This site on a CMP/dCMP-type deaminase domain-containing protein from Bacteroidota posed a mixed chemical problem. Greasy side chains lay among acidic ones, across a strand, loops and helices, so a binder had to cover hydrocarbon without stranding charged groups away from water.

Target sequence: MTDHGYFLKKALEVAKRSLDKGNLPFGCIMTGPDDIILLEGENTVITDQNRIAHCEINLIRQLSSEVDLHFLEHCTLYASTEPCAMCAGAIFWSGIGTVVYALGKDAYHHIAGTCDPAHRLDMPVRRLLEQGGRSMTVLGPLLEEEAIACYEKWTGEKR

Starting minibinder, 86 residues: SFAEELVEEMLEEFEESFQNMFPDAPEEEVEELVEEQKEELADAVEEYFGEVTSGELTEEQQEKRKELASKVMKNMVFKYQRRRKR

Structure prediction before any mutation:
Amino acid sequence: MTDHGYFLKKALEVAKRSLDKGNLPFGCIMTGPDDIILLEGENTVITDQNRIAHCEINLIRQLSSEVDLHFLEHCTLYASTEPCAMCAGAIFWSGIGTVVYALGKDAYHHIAGTCDPAHRLDMPVRRLLEQGGRSMTVLGPLLEEEAIACYEKWTGEKR
Amino acid sequence: SFAEELVEEMLEEFEESFQNMFPDAPEEEVEELVEEQKEELADAVEEYFGEVTSGELTEEQQEKRKELASKVMKNMVFKYQRRRKR
Repeated sequence: MTDHGYFLKKALEVAKRSLDKGNLPFGCIMTGPDDIILLEGENTVITDQNRIAHCEINLIRQLSSEVDLHFLEHCTLYASTEPCAMCAGAIFWSGIGTVVYALGKDAYHHIAGTCDPAHRLDMPVRRLLEQGGRSMTVLGPLLEEEAIACYEKWTGEKR
Repeated sequence: SFAEELVEEMLEEFEESFQNMFPDAPEEEVEELVEEQKEELADAVEEYFGEVTSGELTEEQQEKRKELASKVMKNMVFKYQRRRKR
């Protein structure tokens, strides 16, 4: 049985690396069918000066179209925070079969202070992916208290 | 030795998993890529499992085995895809 908590903690470690480098605190990993980590993605919005350089986008950009789709159907993407609508679409097109996330978007916006609707693209990842033509598994939120701890440094930087 | 047998077992697992991920990859390229990992893997396996005398790993040791496998597989995927773009 796959220990989703273990891999979510790995995604949170990637998110911490993003924050330590001065980016937004988001990270993700992809595991294969044998629970081996194959790819990691950091947020690089600040360091790449690219507003769409989300961790999920960065991970999926590393993924060659030569990778077998049946293999990808048994892969899992673990995200530190619920993927936004852009990233959910990228995950759909990638062929990855399962998405697991730690912190939900509502909880994230509360922590980040971005509750203003002008700063949100509100579409639950599960709702968006259910509109797709292929079956996908979405699990989350999970380990929210540990995910929140990962964001403490980020919210405290307003001092 | 146990460590030597573990290295060979892991290399076979990498080759199989990699070929499943990239079914069109030429077998010779996959074999070469796997062989490139052997020395570093052997060093890591000796460091972490060199004193193991039983064929059965603890949960902590199995977790370490998976961490090593993840490092190798990530490197193989990165190298393979970079080479094909060139």

Every binding outcome here was computed from a predicted structure, and neither was measured.

## Step 1: Asn20Asp

In binder helix 1, Asn20 rested against the target's Phe71. After Asn20Asp, predicted binding was sharply reduced. No reliable pose emerged to explain it, though the starting interface may have been too marginal to absorb a new charge beside an aromatic ring.

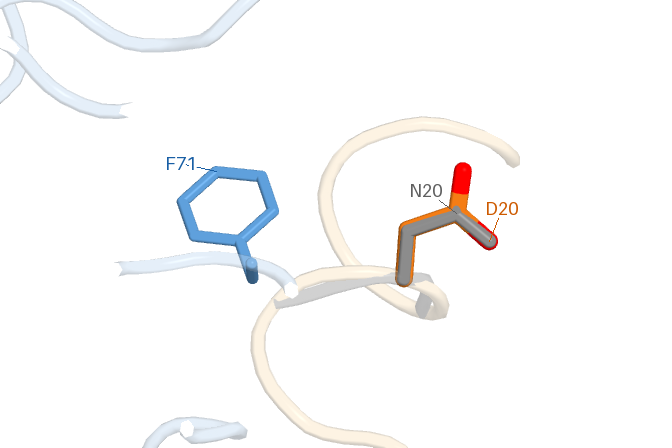
Asn20Asp laid onto the earlier pose near target Phe71, with the old side chain gray, the new one orange and the target's residue blue. Dashes in these pictures mark polar contacts in a single prediction; the text follows the consensus of the predictions, so the two can differ.

## Step 2: Glu67Leu/Arg84Tyr

In binder helix 3, Glu67 formed a salt bridge with target Lys10, and Arg84 another with target Glu66. The Glu67Leu/Arg84Tyr pair severely compromised predicted affinity. The binder could not be placed with confidence; losing both charge pairs may have been the cause, but neither edit could be blamed alone.

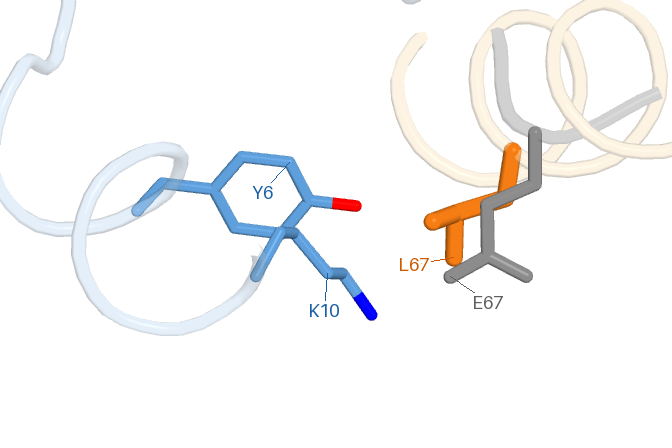
Glu67Leu with target Tyr6 and Lys10.

## Step 3: Lys66Asn

Binder Lys66, in helix 3, only grazed target Asp35 and Ile36. Swapping in Lys66Asn gave a stronger predicted binder, which replaced the starting design as the running best. Asn66 settled against target Ile36, perhaps because a short, neutral side chain sat more easily beside hydrocarbon.

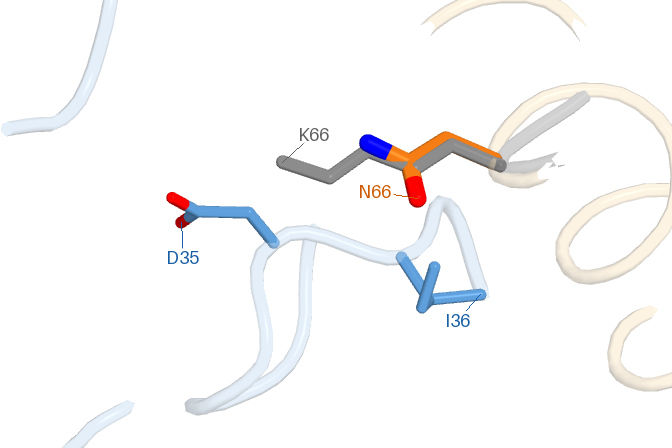
Lys66Asn beside target Asp35 and Ile36.

## Step 4: Ser17Ile/Lys74Arg/Val77Ile/Tyr80Arg

Binder Ser17, in helix 1, skimmed target Asp34 and Phe71. In helix 3, Lys74 lay along target Ile37 and Leu38 and paired with Glu40, while Val77 brushed target Leu38 and Leu39, and Tyr80 hardly reached target Glu66. Modelled binding improved after Ser17Ile/Lys74Arg/Val77Ile/Tyr80Arg, and all four were carried forward.

Ile17 now met target Pro33 and Phe71, and Ile77 leaned on target Leu38. Arg74 kept the lysine's partners and added target Leu39, and Arg80 formed a salt bridge with target Glu66. Binder Asn66 and Gln81 lost their hold on target Ile36 and Ser64, respectively. Fuller hydrophobic cover and better charge pairing probably outweighed those losses, though no single edit could take the credit.

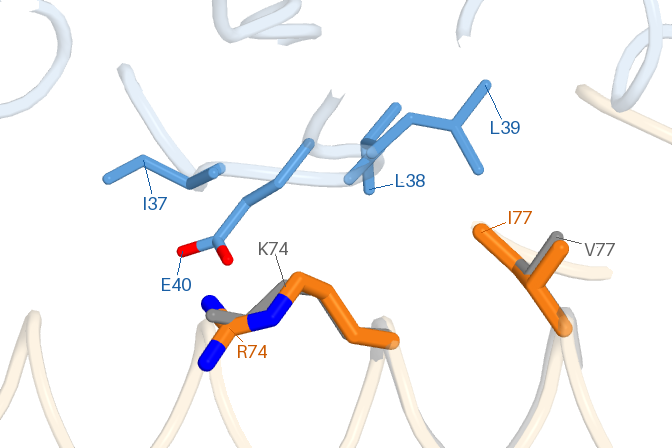
Lys74Arg and Val77Ile with target Ile37, Leu38, Leu39 and Glu40.

## Step 5: Met21Tyr/Gln81Leu

Binder Met21, in helix 1, nestled against target Val67 and Phe71 and made a backbone-to-backbone hydrogen bond with Asp68. Gln81, in helix 3, lightly touched target Gln62 and Ser64. Met21Tyr/Gln81Leu was predicted to cost a great deal of affinity. No dependable pose remained; the polar-tipped ring may have fitted the greasy patch poorly, or leucine its polar surroundings.

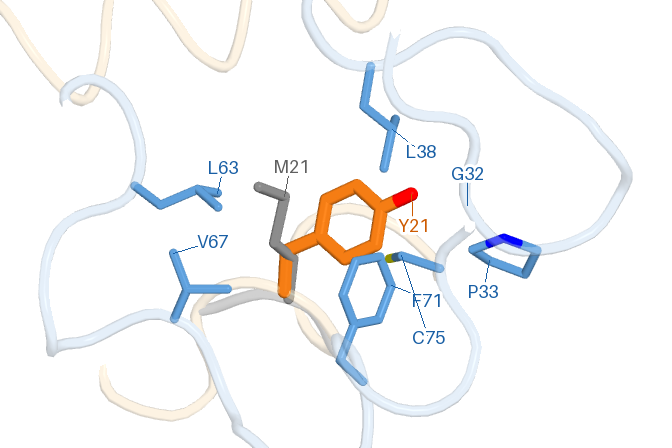
Met21Tyr laid onto the earlier pose, among target residues including Leu38, Leu63, Val67 and Phe71.

## Step 6: Phe22Glu/Ser70Trp

Binder Phe22, in the loop after helix 1, covered target Glu66 and Val67, while Ser70 in helix 3 hydrogen-bonded to the backbone of target Ile37. Introducing Phe22Glu/Ser70Trp left a far weaker binder in the prediction. Its placement was uncertain, but an acid facing target Glu66 and a bulky ring replacing a snug hydroxyl were both plausible causes.

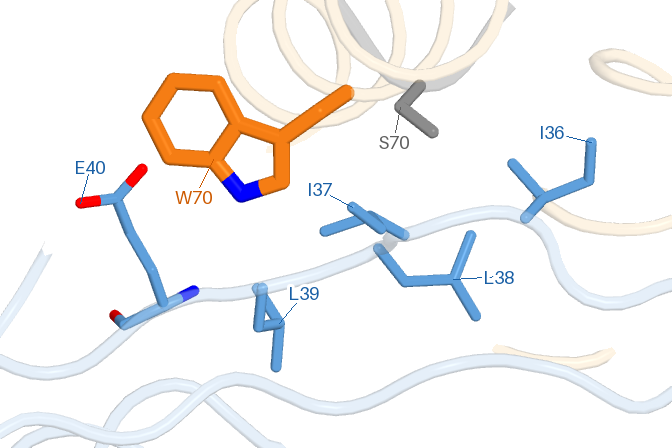
Ser70Trp with target Ile36 through Glu40.

## Step 7: Ser70Gln/Arg80Asn

Binder Ser70 held the backbone of target Ile37, and Arg80 paired with target Glu66. Computed binding fell steeply after Ser70Gln/Arg80Asn. Gln70 still touched Ile37 but traded the backbone bond for one to target Glu40, and Asn80 found no steady partner. Neighbouring contacts shifted too, with binder Met73 leaving target Ile36. Losing either polar anchor could have explained the drop.

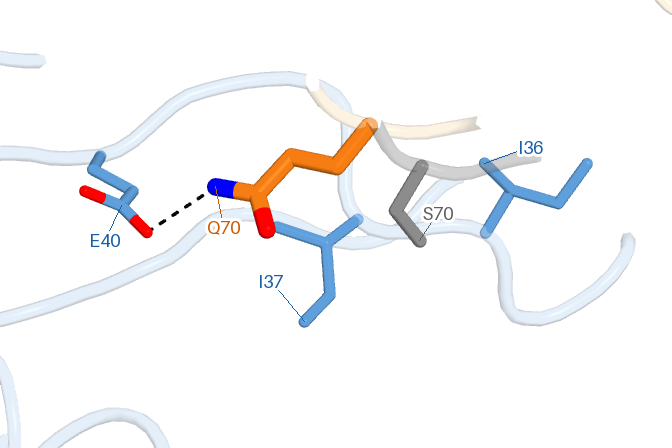
Ser70Gln with target Ile36, Ile37 and Glu40.

## Step 8: Glu8Asp

Binder Glu8, in helix 1, had no lasting contact with the target. The Glu8Asp edit spared predicted affinity and was not kept. Asp8 made no steady contact either, so shortening this acid presumably mattered little.

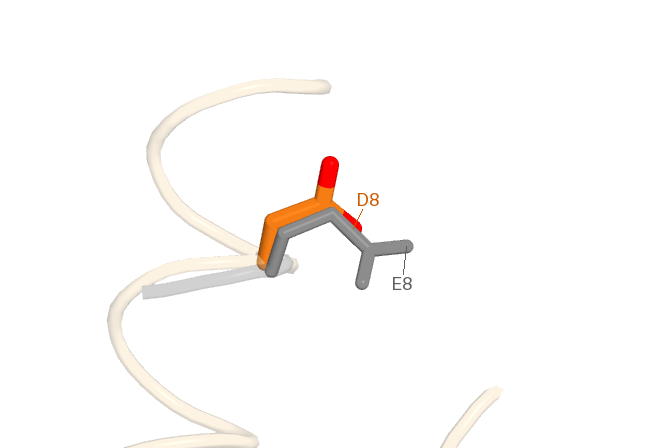
Glu8Asp, with no target residue close enough to draw.

## Step 9: Glu67Leu

Binder Glu67 still formed its salt bridge with target Lys10. Swapping in Glu67Leu alone left an about equally good predicted binder, and the running best stood. Leu67 merely brushed target Tyr6 and Lys10, suggesting that the bridge was dispensable in this design.

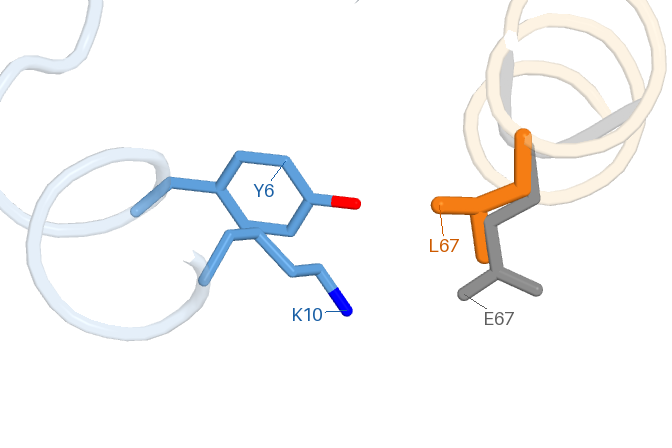
Glu67Leu near target Tyr6 and Lys10.

## Step 10: Glu67Ile

Glu67Ile replaced the same partner of target Lys10 with a beta-branched side chain. Modelled binding was essentially unchanged, and the edit was not retained. Ile67 grazed target Tyr6, to which binder Glu63 gained a hydrogen bond, possibly offsetting the lost bridge.

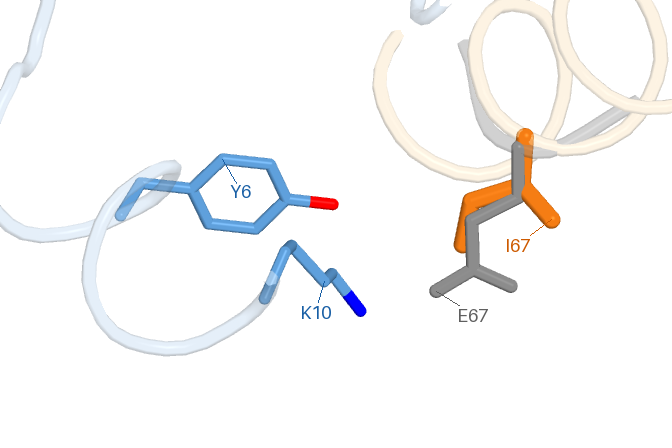
Glu67Ile near target Tyr6 and Lys10.

## Step 11: Asn20Asp

In the running best, binder Asn20 lay against target Phe71. This time Asn20Asp left predicted affinity about the same, and it was not adopted. Asp20 kept the ring contact. The contrast with step 1 suggested that the intervening edits had made the interface more forgiving.

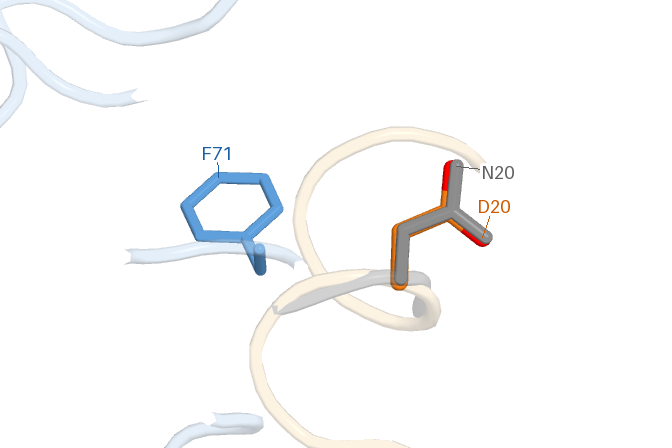
Asn20Asp beside target Phe71.

## Step 12: Glu67Leu/Gln81Asn

Binder Glu67 paired with target Lys10, while Gln81 only skimmed target Gln62 and Ser64. Swapping in Glu67Leu/Gln81Asn produced a stronger predicted binder and a new running best.

Asn81 hydrogen-bonded to the backbone of target Gln62, whereas Leu67 made only glancing contacts. Binder Glu63 gained a hydrogen bond to target Tyr6, and binder Ala69 left target Ile36. Since Glu67Leu alone had been neutral in the same background, Gln81Asn probably made the difference, its shorter amide being better placed to meet the backbone.

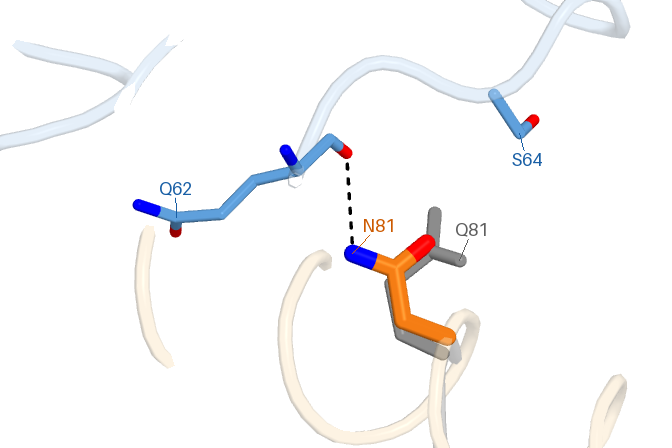
Gln81Asn with target Gln62 and Ser64.

## Step 13: Arg80His/Arg84Lys

Binder Arg80 and Arg84, late in helix 3, both formed salt bridges with target Glu66. Computed binding held roughly steady after Arg80His/Arg84Lys, and the arginines stayed. His80 hydrogen-bonded to Glu66 while Lys84 had no stable contact, so one polar partner may have been enough for this acid.

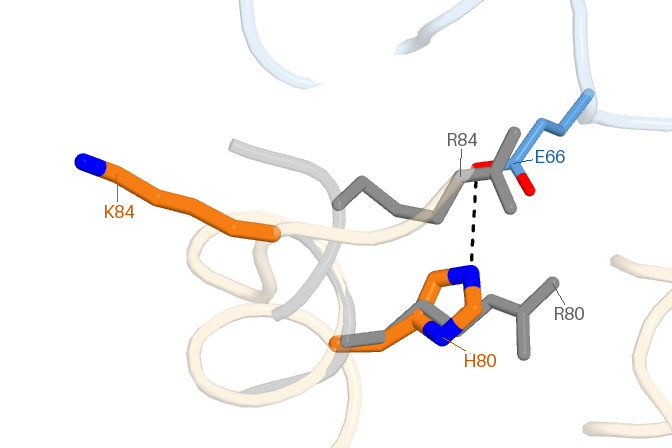
Arg80His and Arg84Lys with target Glu66.

## Step 14: Met21Phe/Asn81Ser

Binder Met21 sat against target Val67 and Phe71, and Asn81 held the backbone of target Gln62. The Met21Phe/Asn81Ser pair compromised predicted affinity. Phe21 kept the methionine's contacts and added target Met30, Leu38 and Leu63, but Ser81 scarcely reached Gln62. Binder Ile17 also came off target Phe71, and Ile77 off target Leu39. The ring may have displaced its neighbours, or the lost hydrogen bond may have dominated.

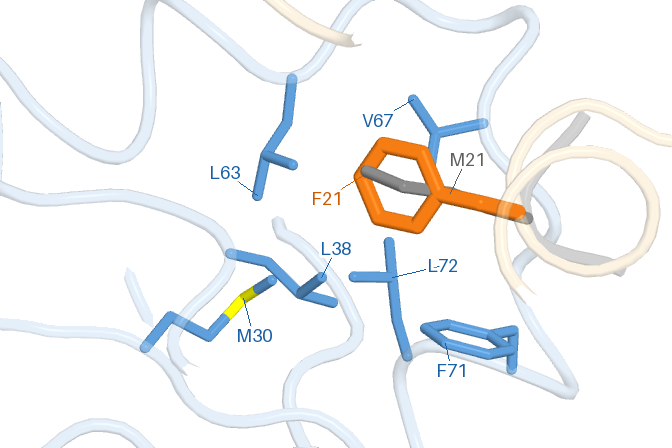
Met21Phe among target Met30, Leu38, Leu63, Val67, Phe71 and Leu72.

## Step 15: Ile17Ala/Gly55Glu/Ser70Gln/Arg80Asn

Binder Ile17, Ser70 and Arg80 engaged target Phe71, Ile37 and Glu66, respectively, while Gly55, in a binder loop, had no steady partner. Introducing Ile17Ala/Gly55Glu/Ser70Gln/Arg80Asn left a much weaker predicted binder. There was no trustworthy pose to inspect, but the pair shared with step 7 may have sufficed to cause the loss.

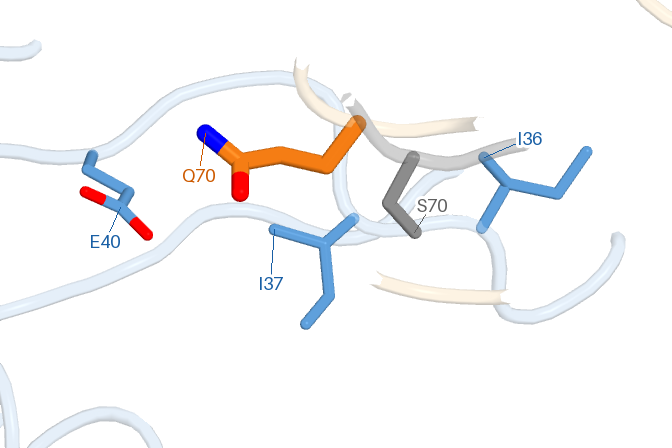
Ser70Gln near target Ile36, Ile37 and Glu40.

## Step 16: Phe22Asn

The binder's loop residue Phe22 lay over target Glu66 and Val67. After Phe22Asn, predicted binding was greatly reduced. Asn22 made no steady contact. Binder Met21 shifted toward target Met30 and Leu38, losing Val67 and the backbone bond to Asp68, and binder Ile17 moved from target Phe71 to Leu38. The ring had apparently both covered the target loop and held the end of helix 1 in register.

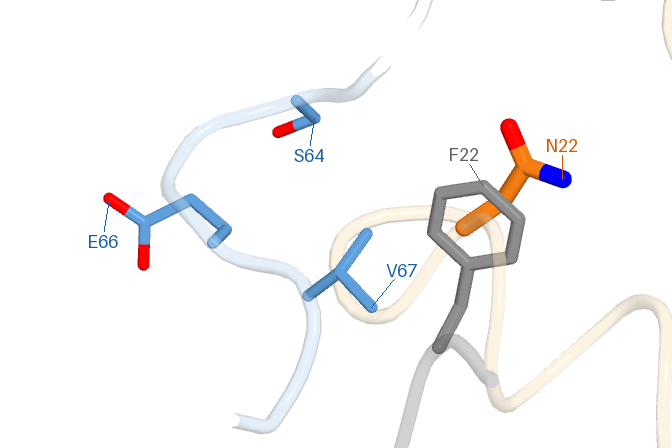
Phe22Asn with target Ser64, Glu66 and Val67.

## What the predictions favored

The overall best came from step 12 and carried Ser17Ile/Lys66Asn/Glu67Leu/Lys74Arg/Val77Ile/Tyr80Arg/Gln81Asn. Its interface was modelled with confidence, and its predicted binding was far better than the start's.

Final sequence: SFAEELVEEMLEEFEEIFQNMFPDAPEEEVEELVEEQKEELADAVEEYFGEVTSGELTEEQQEKRNLLASKVMRNMIFKRNRRRKR

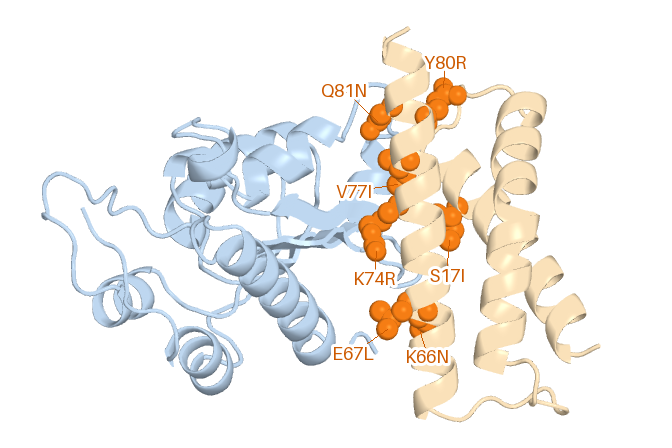
The final complex, with the target pale blue, the binder pale orange and side chains that differ from the start as orange spheres.

The predictions favored a hydrophobic cluster of binder Ile17, Met21 and Phe22 over target Val67 and Phe71, with the clearest single-edit evidence for Phe22. Along helix 3, they favored Met73 and Ile77 covering target Ile36, Leu38 and Leu39, and the short polar side chains of Ser70 and Asn81 bonding to the target backbone. The target's acids were met by binder Arg74 at Glu40 and by Arg80 and Arg84 at Glu66, where a histidine and lysine pair did about as well.

Binder positions 8 and 67 tolerated the single edits tried, while aspartate at 20 was tolerated only in an improved design. The predictions argued against polar replacements for Phe22. Designs with aromatic rings at binder position 21, larger side chains at 70, asparagine at 80, leucine or serine at 81, or tyrosine at 84 also fared worse, though each of those edits came only in combination with others.